# Reshaping an antibody Fv against a WXG100 protein

The target is an actinomycete protein of the WXG100 family, small helical substrates of type VII secretion. Its binding site is a mostly helical surface, rich in glutamate, that runs into a short loop.

Target sequence: MNATQGMNVEEVRRMANQLRDAAEEITRIEQELTSGLEEVDWTGPDADRFRGEWSGEMVPALQQVRKAVEELGQTADSNAAEQEATSS

Starting Fv: VH: QVQLVESGGGLVKPGGSLRLSCAASGFIRSLPYLNWVRQAPGKGLEWVGRILSKTNGYTTDHAAPVKGRFAISRDDSENTLYLQMNSLKTEDTAVYYCTTLLRDYDDNSERQYVVWGQGTMVTVSS VL: DIQMTQSPSSLSASVGDRVTITCRAGQSVRNLFNWYQQKPGKAPKLLIYAADKLQSGVPSRFSGSGSGTDFTLTISSLQREDFATYYCQQRRKGLSFGGGTKVEIK

Folding the sequences together gives this model.
């Protein structure tokens, strides 16, 4: 199992790309829904509560997941680059 | 950070056509709206139009003075926004900007940024 | 289209003056409202977003207030670098800009 503590650099970089793509999709979903709520002609107490829950609870949760996914991608890239430099 | 760069401006005669491009340094598919804004020399800012995201069917809206003459499109895979200008008039002479809103959540607080390009000059003159 | 009526169209002021610029939207834009500063030959610079939130790097002498239809930009003590044209903007439905306020040195 010692060779598996190293890494397949190409596979790790492919996963890092997938993680970045996932973070971008989270961004896209959040911004689409935020902008949709800003534009929709919906008023009243239910609309106010939903906008408050969206901005106060849902957006922060999505941003936490996006940041974690981005950080995993950065870590994977850094580890792959370090391994490649060491192996050369 | 996304940067925007407009191109395609120039001198054109009335009745002519131009296509402006707005190249982005980052992905635009996550941007729900992309806008064109113009400013005639010595005048105020005037909205030209916008295009919505793929989720909203790339729906466009245009200001009344340009409706039917200008068309907005976006290519999310190339990160580029376009403005097709037809039947140009002397009153279309302006600097044309692309602009968009960005959101950033680095500290659990939302911060908003508005990105503008540097503009491209369109001169419609005989 | 949401019409934006900005006042005044121009004003003359001295360094240190308190300056107030107003903007009225033809229908409610809630807080989907920005203030910009523009100097000749440059793209507009965002000062205030969400009606009252100061953009990063903008001096604290700038402040915004209002919601719905009536909005105010205040410069508490005008500086030499603040002589510029100011625009309000709604972003609830498309974009609309006020006519601008040129702030000139007295």
């Amino acid at each position: 199992m010692n060779a598996t503590q190293g890494m397949n650099v190409e596979e790790v970089r492919r996963m890092a790309n997938q993680l970045r793509d996932a973070a971008e999709e989270i961004t896209r979903i959040e911004q689409e829904l935020t902008s949709g709520l800003e534009e929709v002609d919906w008023t009243g107490p239910d609309a106010d509560r939903f906008r408050g829950e969206w901005s106060g609870e849902m957006v922060p949760a999505l941003q936490q997941v996006r940041k974690a996914v981005e950080e995993l991608g950065q870590t994977a890239d850094s580890n792959a680059a370090e391994q490649e430099a060491t192996s050369s | 950070q996304v940067q925007l760069v407009e191109s395609g401006g120039g001198l054109v005669k009335p009745g002519g056509s131009l296509r402006l491009s707005c190249a982005a340094s980052g992905f635009i598919r996550s941007l729900p709206y992309l806008n064109w804004v113009r400013q005639a020399p010595g005048k105020g800012l005037e909205w030209v139009g916008r295009i919505l995201s793929k989720t909203n069917g790339y729906t466009t809206d245009h200001a009344a003075p340009v409706k039917g003459r200008f068309a907005i499109s976006r290519d999310d895979s190339e990160n580029t926004l376009y403005l097709q200008m037809n039947s140009l008039k002397t009153e279309d002479t302006a600097v044309y900007y692309c602009t968009t809103l960005l959101r950033d959540y680095d500290d659990n607080s939302e911060r908003q940024y508005v990105v503008w390009g540097q503009g491209t000059m369109v001169t419609v003159s005989s | 289209d949401i019409q934006m009526t900005q006042s005044p169209s121009s004003l003359s002021a001295s360094v240190g003056d308190r300056v107030t610029i107003t903007c009225r939207a033809g229908q409610s834009v809630r807080n989907l409202f920005n203030w910009y500063q523009q100097k000749p030959g440059k793209a507009p610079k965002l000062l205030i977003y969400a009606a009252d939130k100061l953009q990063s790097g903008v001096p604290s002498r700038f402040s915004g207030s209002g919601s719905g239809t009536d909005f105010t930009l205040t410069i508490s003590s005008l500086q030499r670098e603040d002589f510029a044209t100011y625009y309000c903007q709604q972003r609830r439905k498309g974009l609309s800009f006020g006519g601008g306020t040129k702030v000139e040195i007295k």

Numbering is sequential along each chain, not by an antibody scheme. Initially, VH R29 pairs with target E24, VH R50 with target E39, VH R103 and VL R91 with target E38, and VL R92 with target D41. Each step modifies the best design so far, called the reference. All structures and outcomes here are predictions, with no measurements behind them.

## Step 1: VH Y33H + VL R30I + VL N31L

For this variant, we'd expect much weaker binding than the reference's. In CDR-H1, VH Y33 lies against target S35 and hydrogen-bonds to target E39. In CDR-L1, VL R30 bonds to the backbone of target E38, which an isoleucine side chain cannot do, while VL N31 has no stable contact. The variant has no reliable placement, so the cause remains uncertain.

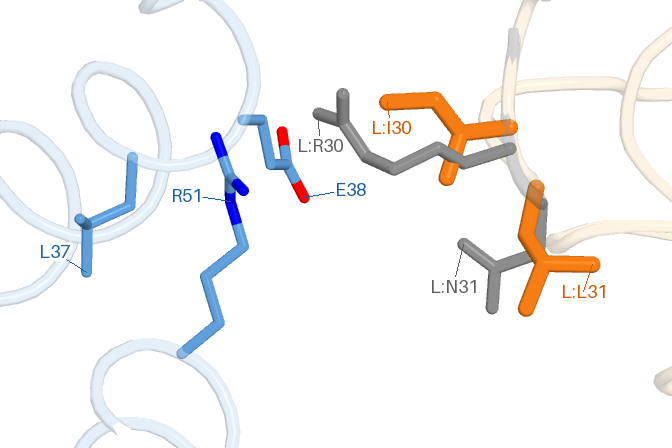
VL R30I + VL N31L overlaid on the reference pose near target L37, E38 and R51, with old side chains gray, new ones orange and target residues blue. Only one of the repeated predictions is pictured each time, with dashes for its possible hydrogen bonds; the text goes by what most predictions agree on, which may be fewer bonds.

## Step 2: VH S30T + VH R103Y + VH Y113D

In silico, these replacements should sharply lower affinity. VH S30 rests on target R28, VH R103 in CDR-H3 pairs with target E38, and VH Y113 makes no lasting contact. The new complex cannot be modelled confidently, and no single replacement can be blamed.

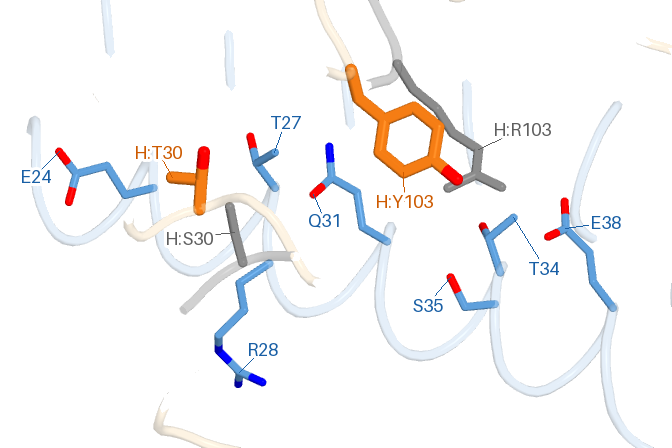
VH R103Y + VH S30T with target R28, Q31, T34, S35 and E38.

## Step 3: VH F27D + VL R30Y + VL R92S

If the binder takes these replacements, its complex is predicted to form far less readily. Serine cannot reproduce the salt bridge from VL R92 to target D41, and VL R30 gives up its backbone-binding guanidinium. VH F27 only grazes target E24, but aspartate there might repel it. Without a dependable pose, these explanations are inferences.

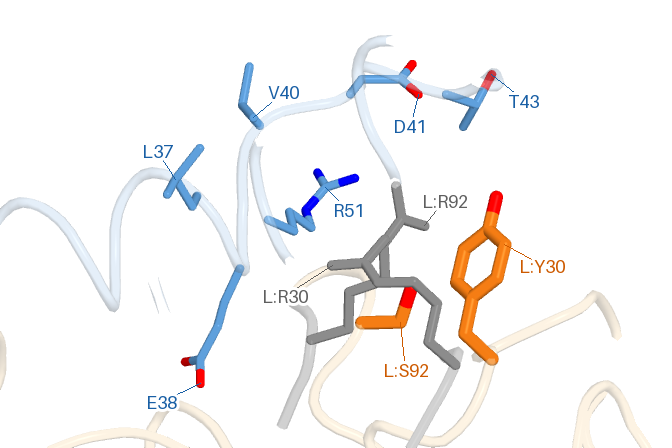
VL R30Y + VL R92S overlaid on the reference pose near target E38, D41 and R51.

## Step 4: VH Y33N + VH D107G + VL L32E

When these are applied, predicted contact with the target weakens greatly. VH Y33 loses the ring covering target S35 and E39, and VL L32 becomes an acid where it lay against target E38. VH D107 has no regular partner. Lost packing and repulsion are plausible causes, though the new geometry is unresolved.

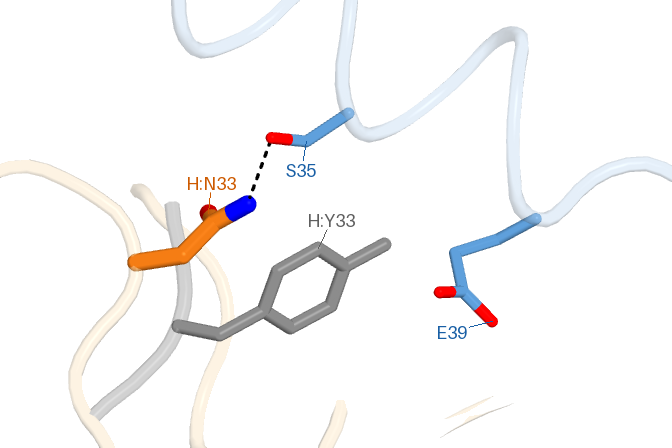
VH Y33N beside target S35 and E39.

## Step 5: VH S30V + VH T55N + VL R91K

With these in place, the binder is expected to underperform the reference. VH S30 and VH T55 both meet target R28, the latter through a hydrogen bond. Lysine keeps the charge of VL R91 but may pair differently with target E38; the pose is too uncertain to tell.

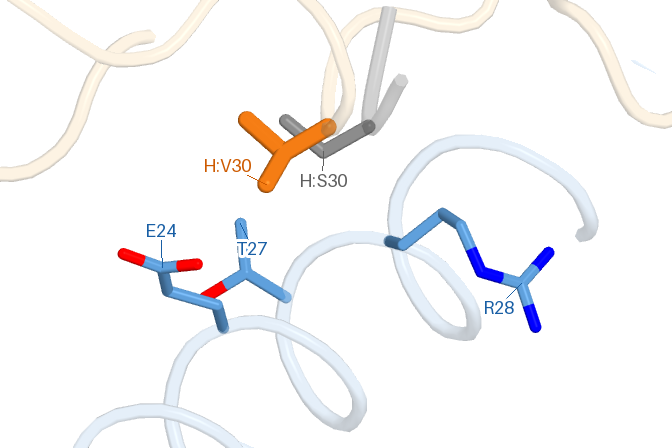
VH S30V beside target E24, T27 and R28.

## Step 6: VH N56R + VH R103Y + VH E110I

Here we'd expect stronger binding, and the variant becomes the reference. In CDR-H2, VH N56 hardly reaches target E32, whereas arginine forms salt bridges with target E32 and E39 and a hydrogen bond to target S35. VH R50 meanwhile loses its pairing with target E39.

VH Y103 trades a salt bridge for a hydrogen bond to target E38, lies along target Q31, T34, S35 and E38, and adds a backbone hydrogen bond with target Q31. VH I110 settles on target T34 and S55, where glutamate had no steady hold, and VH Q112 gains a bond to target E38. Broader packing and better charge matching probably help, although the credit cannot be divided.

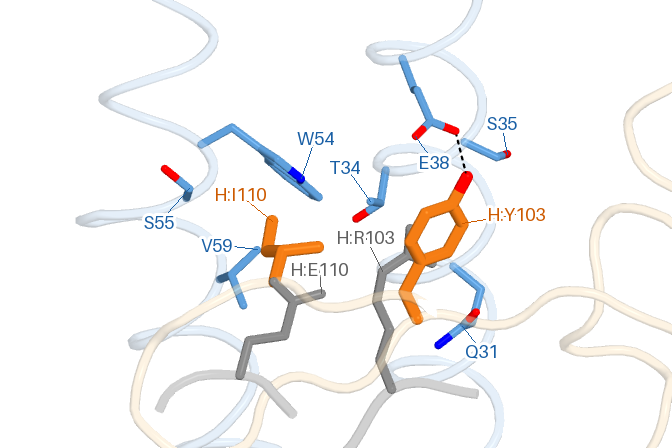
VH R103Y + VH E110I with target Q31, T34, S35, E38 and S55.

## Step 7: VH S30Q + VH P32H + VL R30Q

By computation, this set should reduce affinity substantially. VH S30 fits against target T27 and R28, and VH P32 against target Q31 and S35, so larger residues may crowd the helix. VL R30 now binds the backbone of target E39 and V40 and forms a salt bridge with target D41, a pairing glutamine cannot keep. No trustworthy pose emerges.

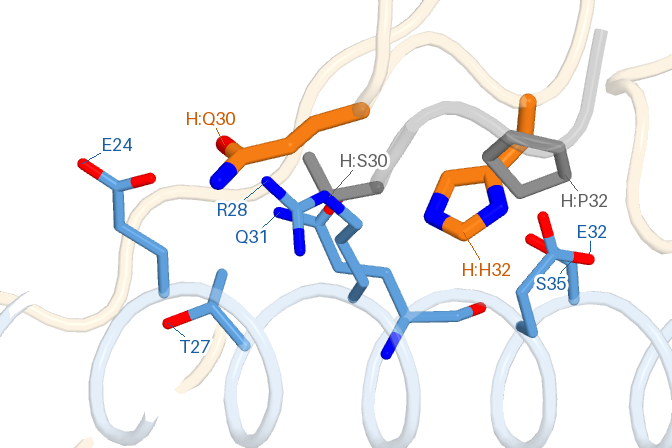
VH P32H + VH S30Q with target T27, R28, Q31 and S35.

## Step 8: VH S53T + VH R56W + VH N108D

With these changes, the modelled complex forms much less readily. Tryptophan cannot retain the salt bridges from VH R56 to target E32 and E39, a likely cost. VH S53 also bonds to target E32, while VH N108 merely brushes target S55 and P60. Where the new side chains settle is unclear.

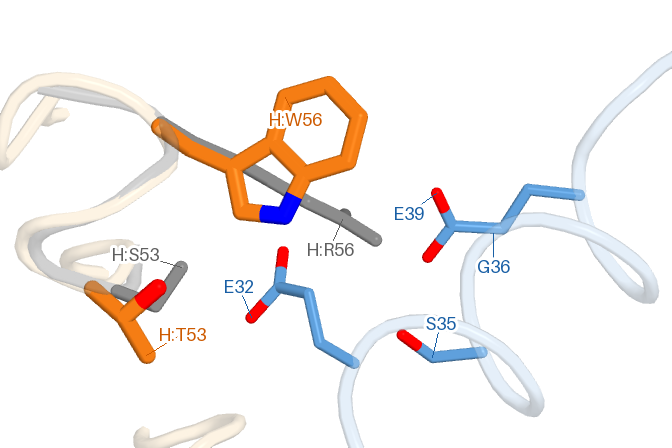
VH R56W + VH S53T overlaid on the reference pose near target E32, S35 and E39.

## Step 9: VH F27P + VH S30T + VH L102I

Once these are applied, contact is predicted to strengthen, making this the reference. The partners stay the same: VH P27 rests on target E24, VH T30 on target T27 and R28, and VH I102 skims target Q31. Nearby, VH R29 gains a salt bridge with target D21, perhaps through a subtle reshaping of CDR-H1. Both VH S30T and VH R103Y appear in the unfavorable step 2, showing how much accompanying replacements matter.

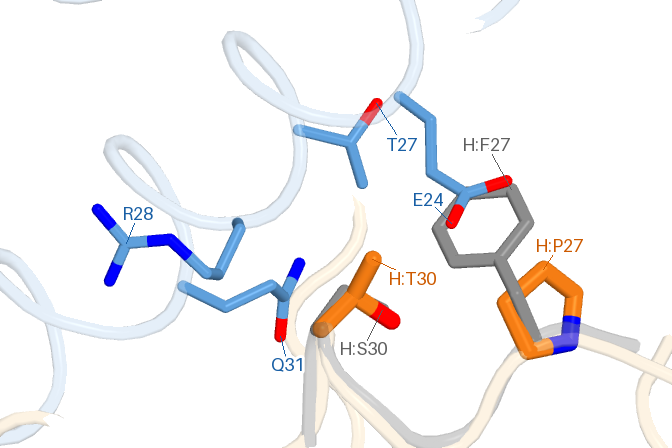
VH S30T + VH F27P with target E24, T27 and R28.

## Step 10: VH P27A + VH T30N + VL R30E

Carrying these, the binder falls far below the reference in prediction. VH A27 lets go of target E24, and VH N30 keeps target R28 but loses target T27. VL E30 forfeits arginine's bonds to the backbone of target E38 and V40, and VH R29 releases target D21 and E25. New contacts from VH R50 and VL R92 to target E39 apparently do not compensate.

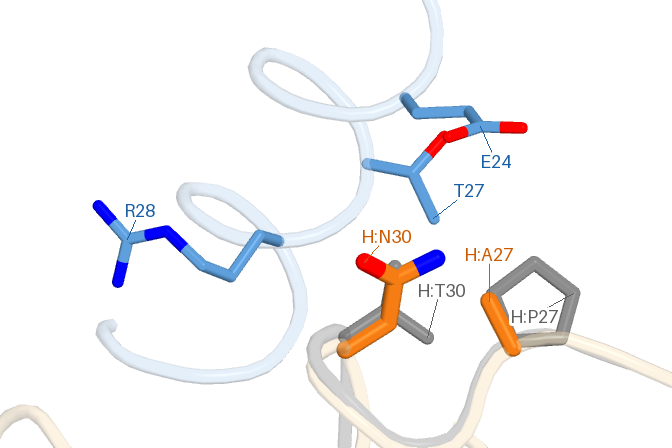
VH T30N + VH P27A with target E24, T27 and R28.

## Step 11: VH P27I + VH R29H + VH R56N

For this combination, we'd expect weaker binding than the reference's. VH I27 preserves the packing on target E24. VH H29 still touches and hydrogen-bonds to that glutamate, but lacks arginine's salt bridges to target D21, E24 and E25. VH N56 likewise exchanges its salt bridges for a hydrogen bond to target E32. Losing positive charge opposite these acids is the likely penalty.

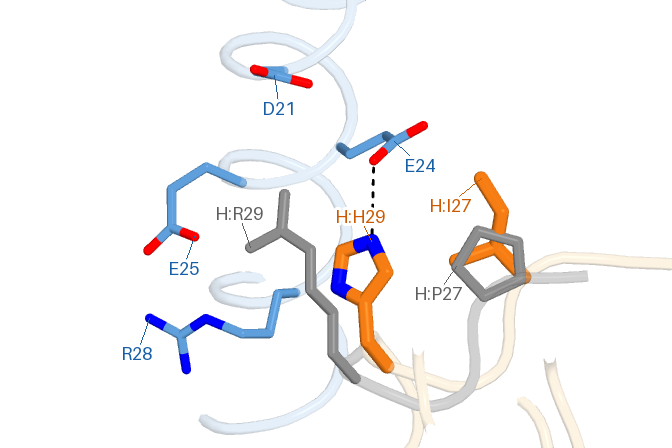
VH R29H + VH P27I with target D21, E24, E25 and R28.

## Step 12: VH P32L + VH N108V + VL L32A

In silico, affinity should drop steeply. VH L32 leans on target E32 instead of proline's partners, target Q31 and S35, while VH P27 and VH R29 lose their packing on target E24, suggesting a displaced CDR-H1. VL A32 no longer reaches target E38, and VH V108 loses a faint contact with target S55 and P60.

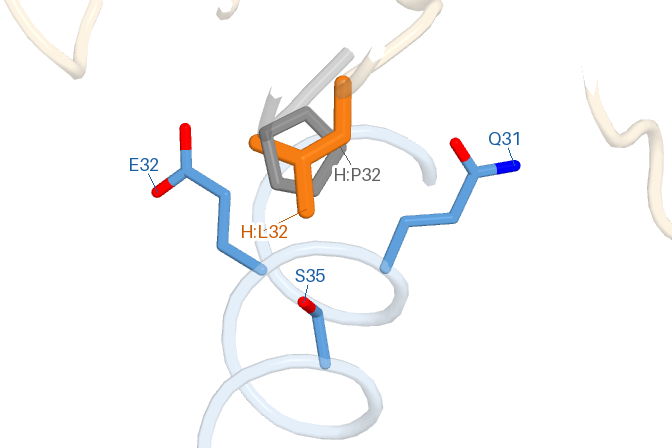
VH P32L beside target Q31, E32 and S35.

## Step 13: VH Y33G + VH R56T + VL L32N

If the binder undergoes these replacements, its complex is expected to form far less readily. They remove the VH ring over target S35 and E39, the VH charge facing target E32 and E39, and the VL leucine against target E38. Any of these losses could matter, and the variant finds no well-defined pose.

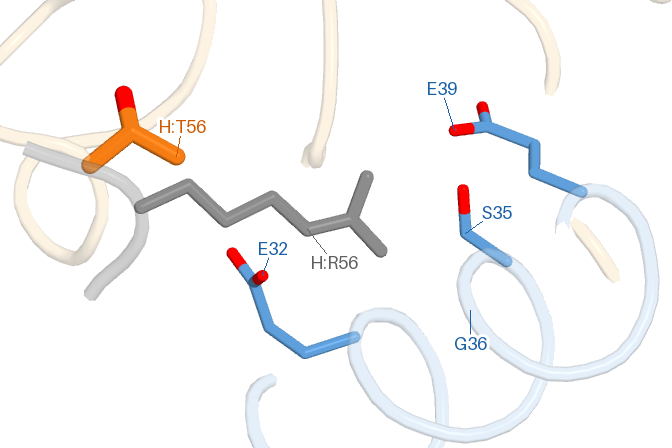
VH R56T beside target E32, S35 and E39.

## Step 14: VH P27D + VH R56N + VH Q112R

When this set is applied, computed binding weakens greatly. Aspartate replaces the proline against target E24, VH R56 again loses its charge, and a longer arginine replaces VH Q112, a hydrogen-bond partner of target E38. Poorer charge matching or crowding may contribute, but no reliable structure confirms either.

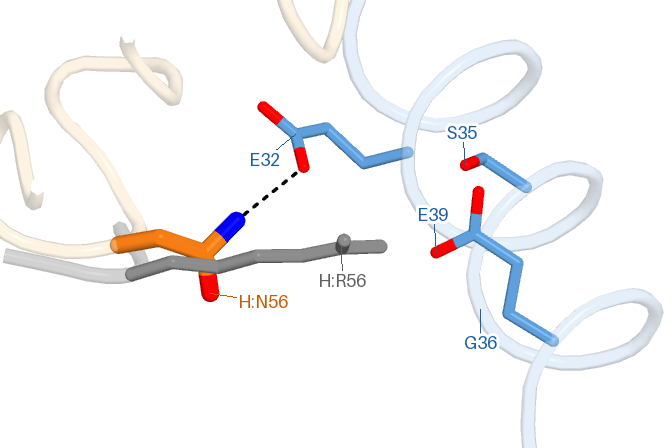
VH R56N beside target E32, S35 and E39.

## Step 15: VH I28M + VH Y33F + VH D104V

With these in place, the binder is predicted to outperform the reference, and replaces it. VH F33 loses tyrosine's hydrogen bond to target E39 and only grazes target S35 and E39. VH positions 28 and 104 have no stable contact before or after. VH Y105 gains packing on target P60 but loses its bond to the backbone of target E30, and VH R56 loses its salt bridge to target E32 and its bond to target S35. These contacts do not explain the gain.

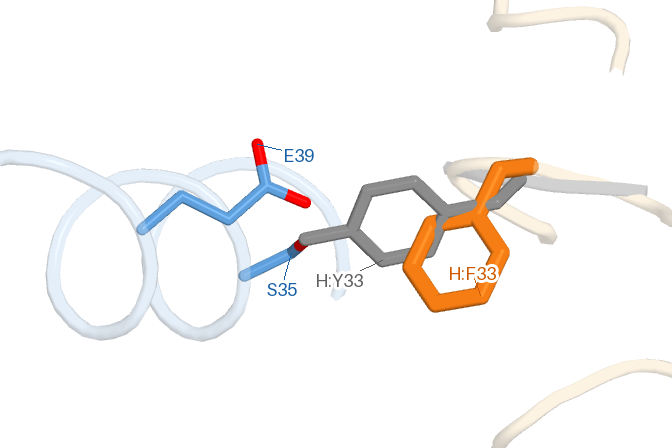
VH Y33F beside target S35 and E39.

## Step 16: VH S53D + VH T55Y + VH I110E

For this variant, we'd expect weaker binding than the reference's. VH D53 puts a negative charge beside target E32, where serine made a hydrogen bond. VH Y55 lies against target R28 without threonine's hydrogen bond, and VH E110 largely loses isoleucine's packing on target T34 and S55. Both added acids probably suit this surface poorly.

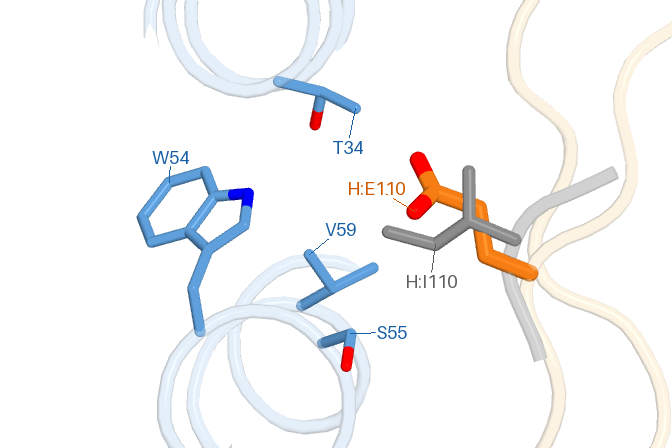
VH I110E beside target T34, W54, S55 and V59.

## The resulting design and its interface

The best design comes from step 15 and is predicted to bind far better than the start. It carries VH F27P + I28M + S30T + Y33F + N56R + L102I + R103Y + D104V + E110I, with VL unchanged.

Final Fv: VH: QVQLVESGGGLVKPGGSLRLSCAASGPMRTLPFLNWVRQAPGKGLEWVGRILSKTRGYTTDHAAPVKGRFAISRDDSENTLYLQMNSLKTEDTAVYYCTTLIYVYDDNSIRQYVVWGQGTMVTVSS VL: DIQMTQSPSSLSASVGDRVTITCRAGQSVRNLFNWYQQKPGKAPKLLIYAADKLQSGVPSRFSGSGSGTDFTLTISSLQREDFATYYCQQRRKGLSFGGGTKVEIK

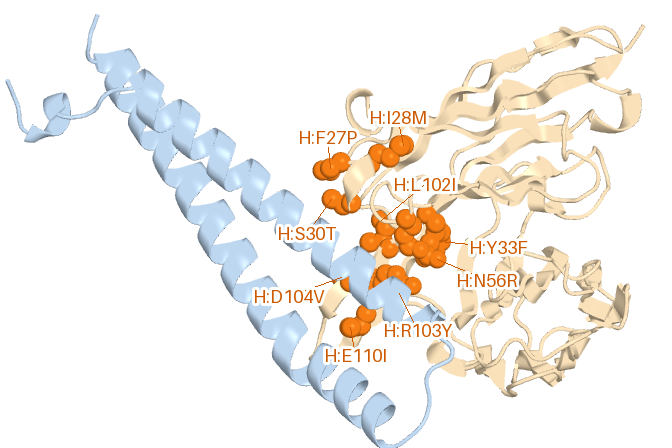
The whole final complex, with the target pale blue, the binder pale orange and side chains that differ from the start as orange spheres.

Because replacements come in groups, preferences at single positions are inferred. The predictions favor arginines facing the target's acids: VH R29 at target E24 and E25, VH R56 at target E39, VL R91 at target E38 and VL R92 at target D41, with VL R30 binding the nearby backbone. They also favor VH Y103 along target Q31 to E38, VH Y105 on target V59 and P60, and aliphatic side chains at VH 110 and VL 32.

Compact VH P27, T30 and P32 appear to suit the close approach to the helix, while neutral, polar VH S53, T55 and Q112 supply hydrogen bonds. At VH 33, tyrosine or phenylalanine is favored, and the hydroxyl seems dispensable. The predictions argue against placing acids beside the target's glutamates, enlarging VH 30 or 32, or giving up the arginines at VH 56 and VL 30.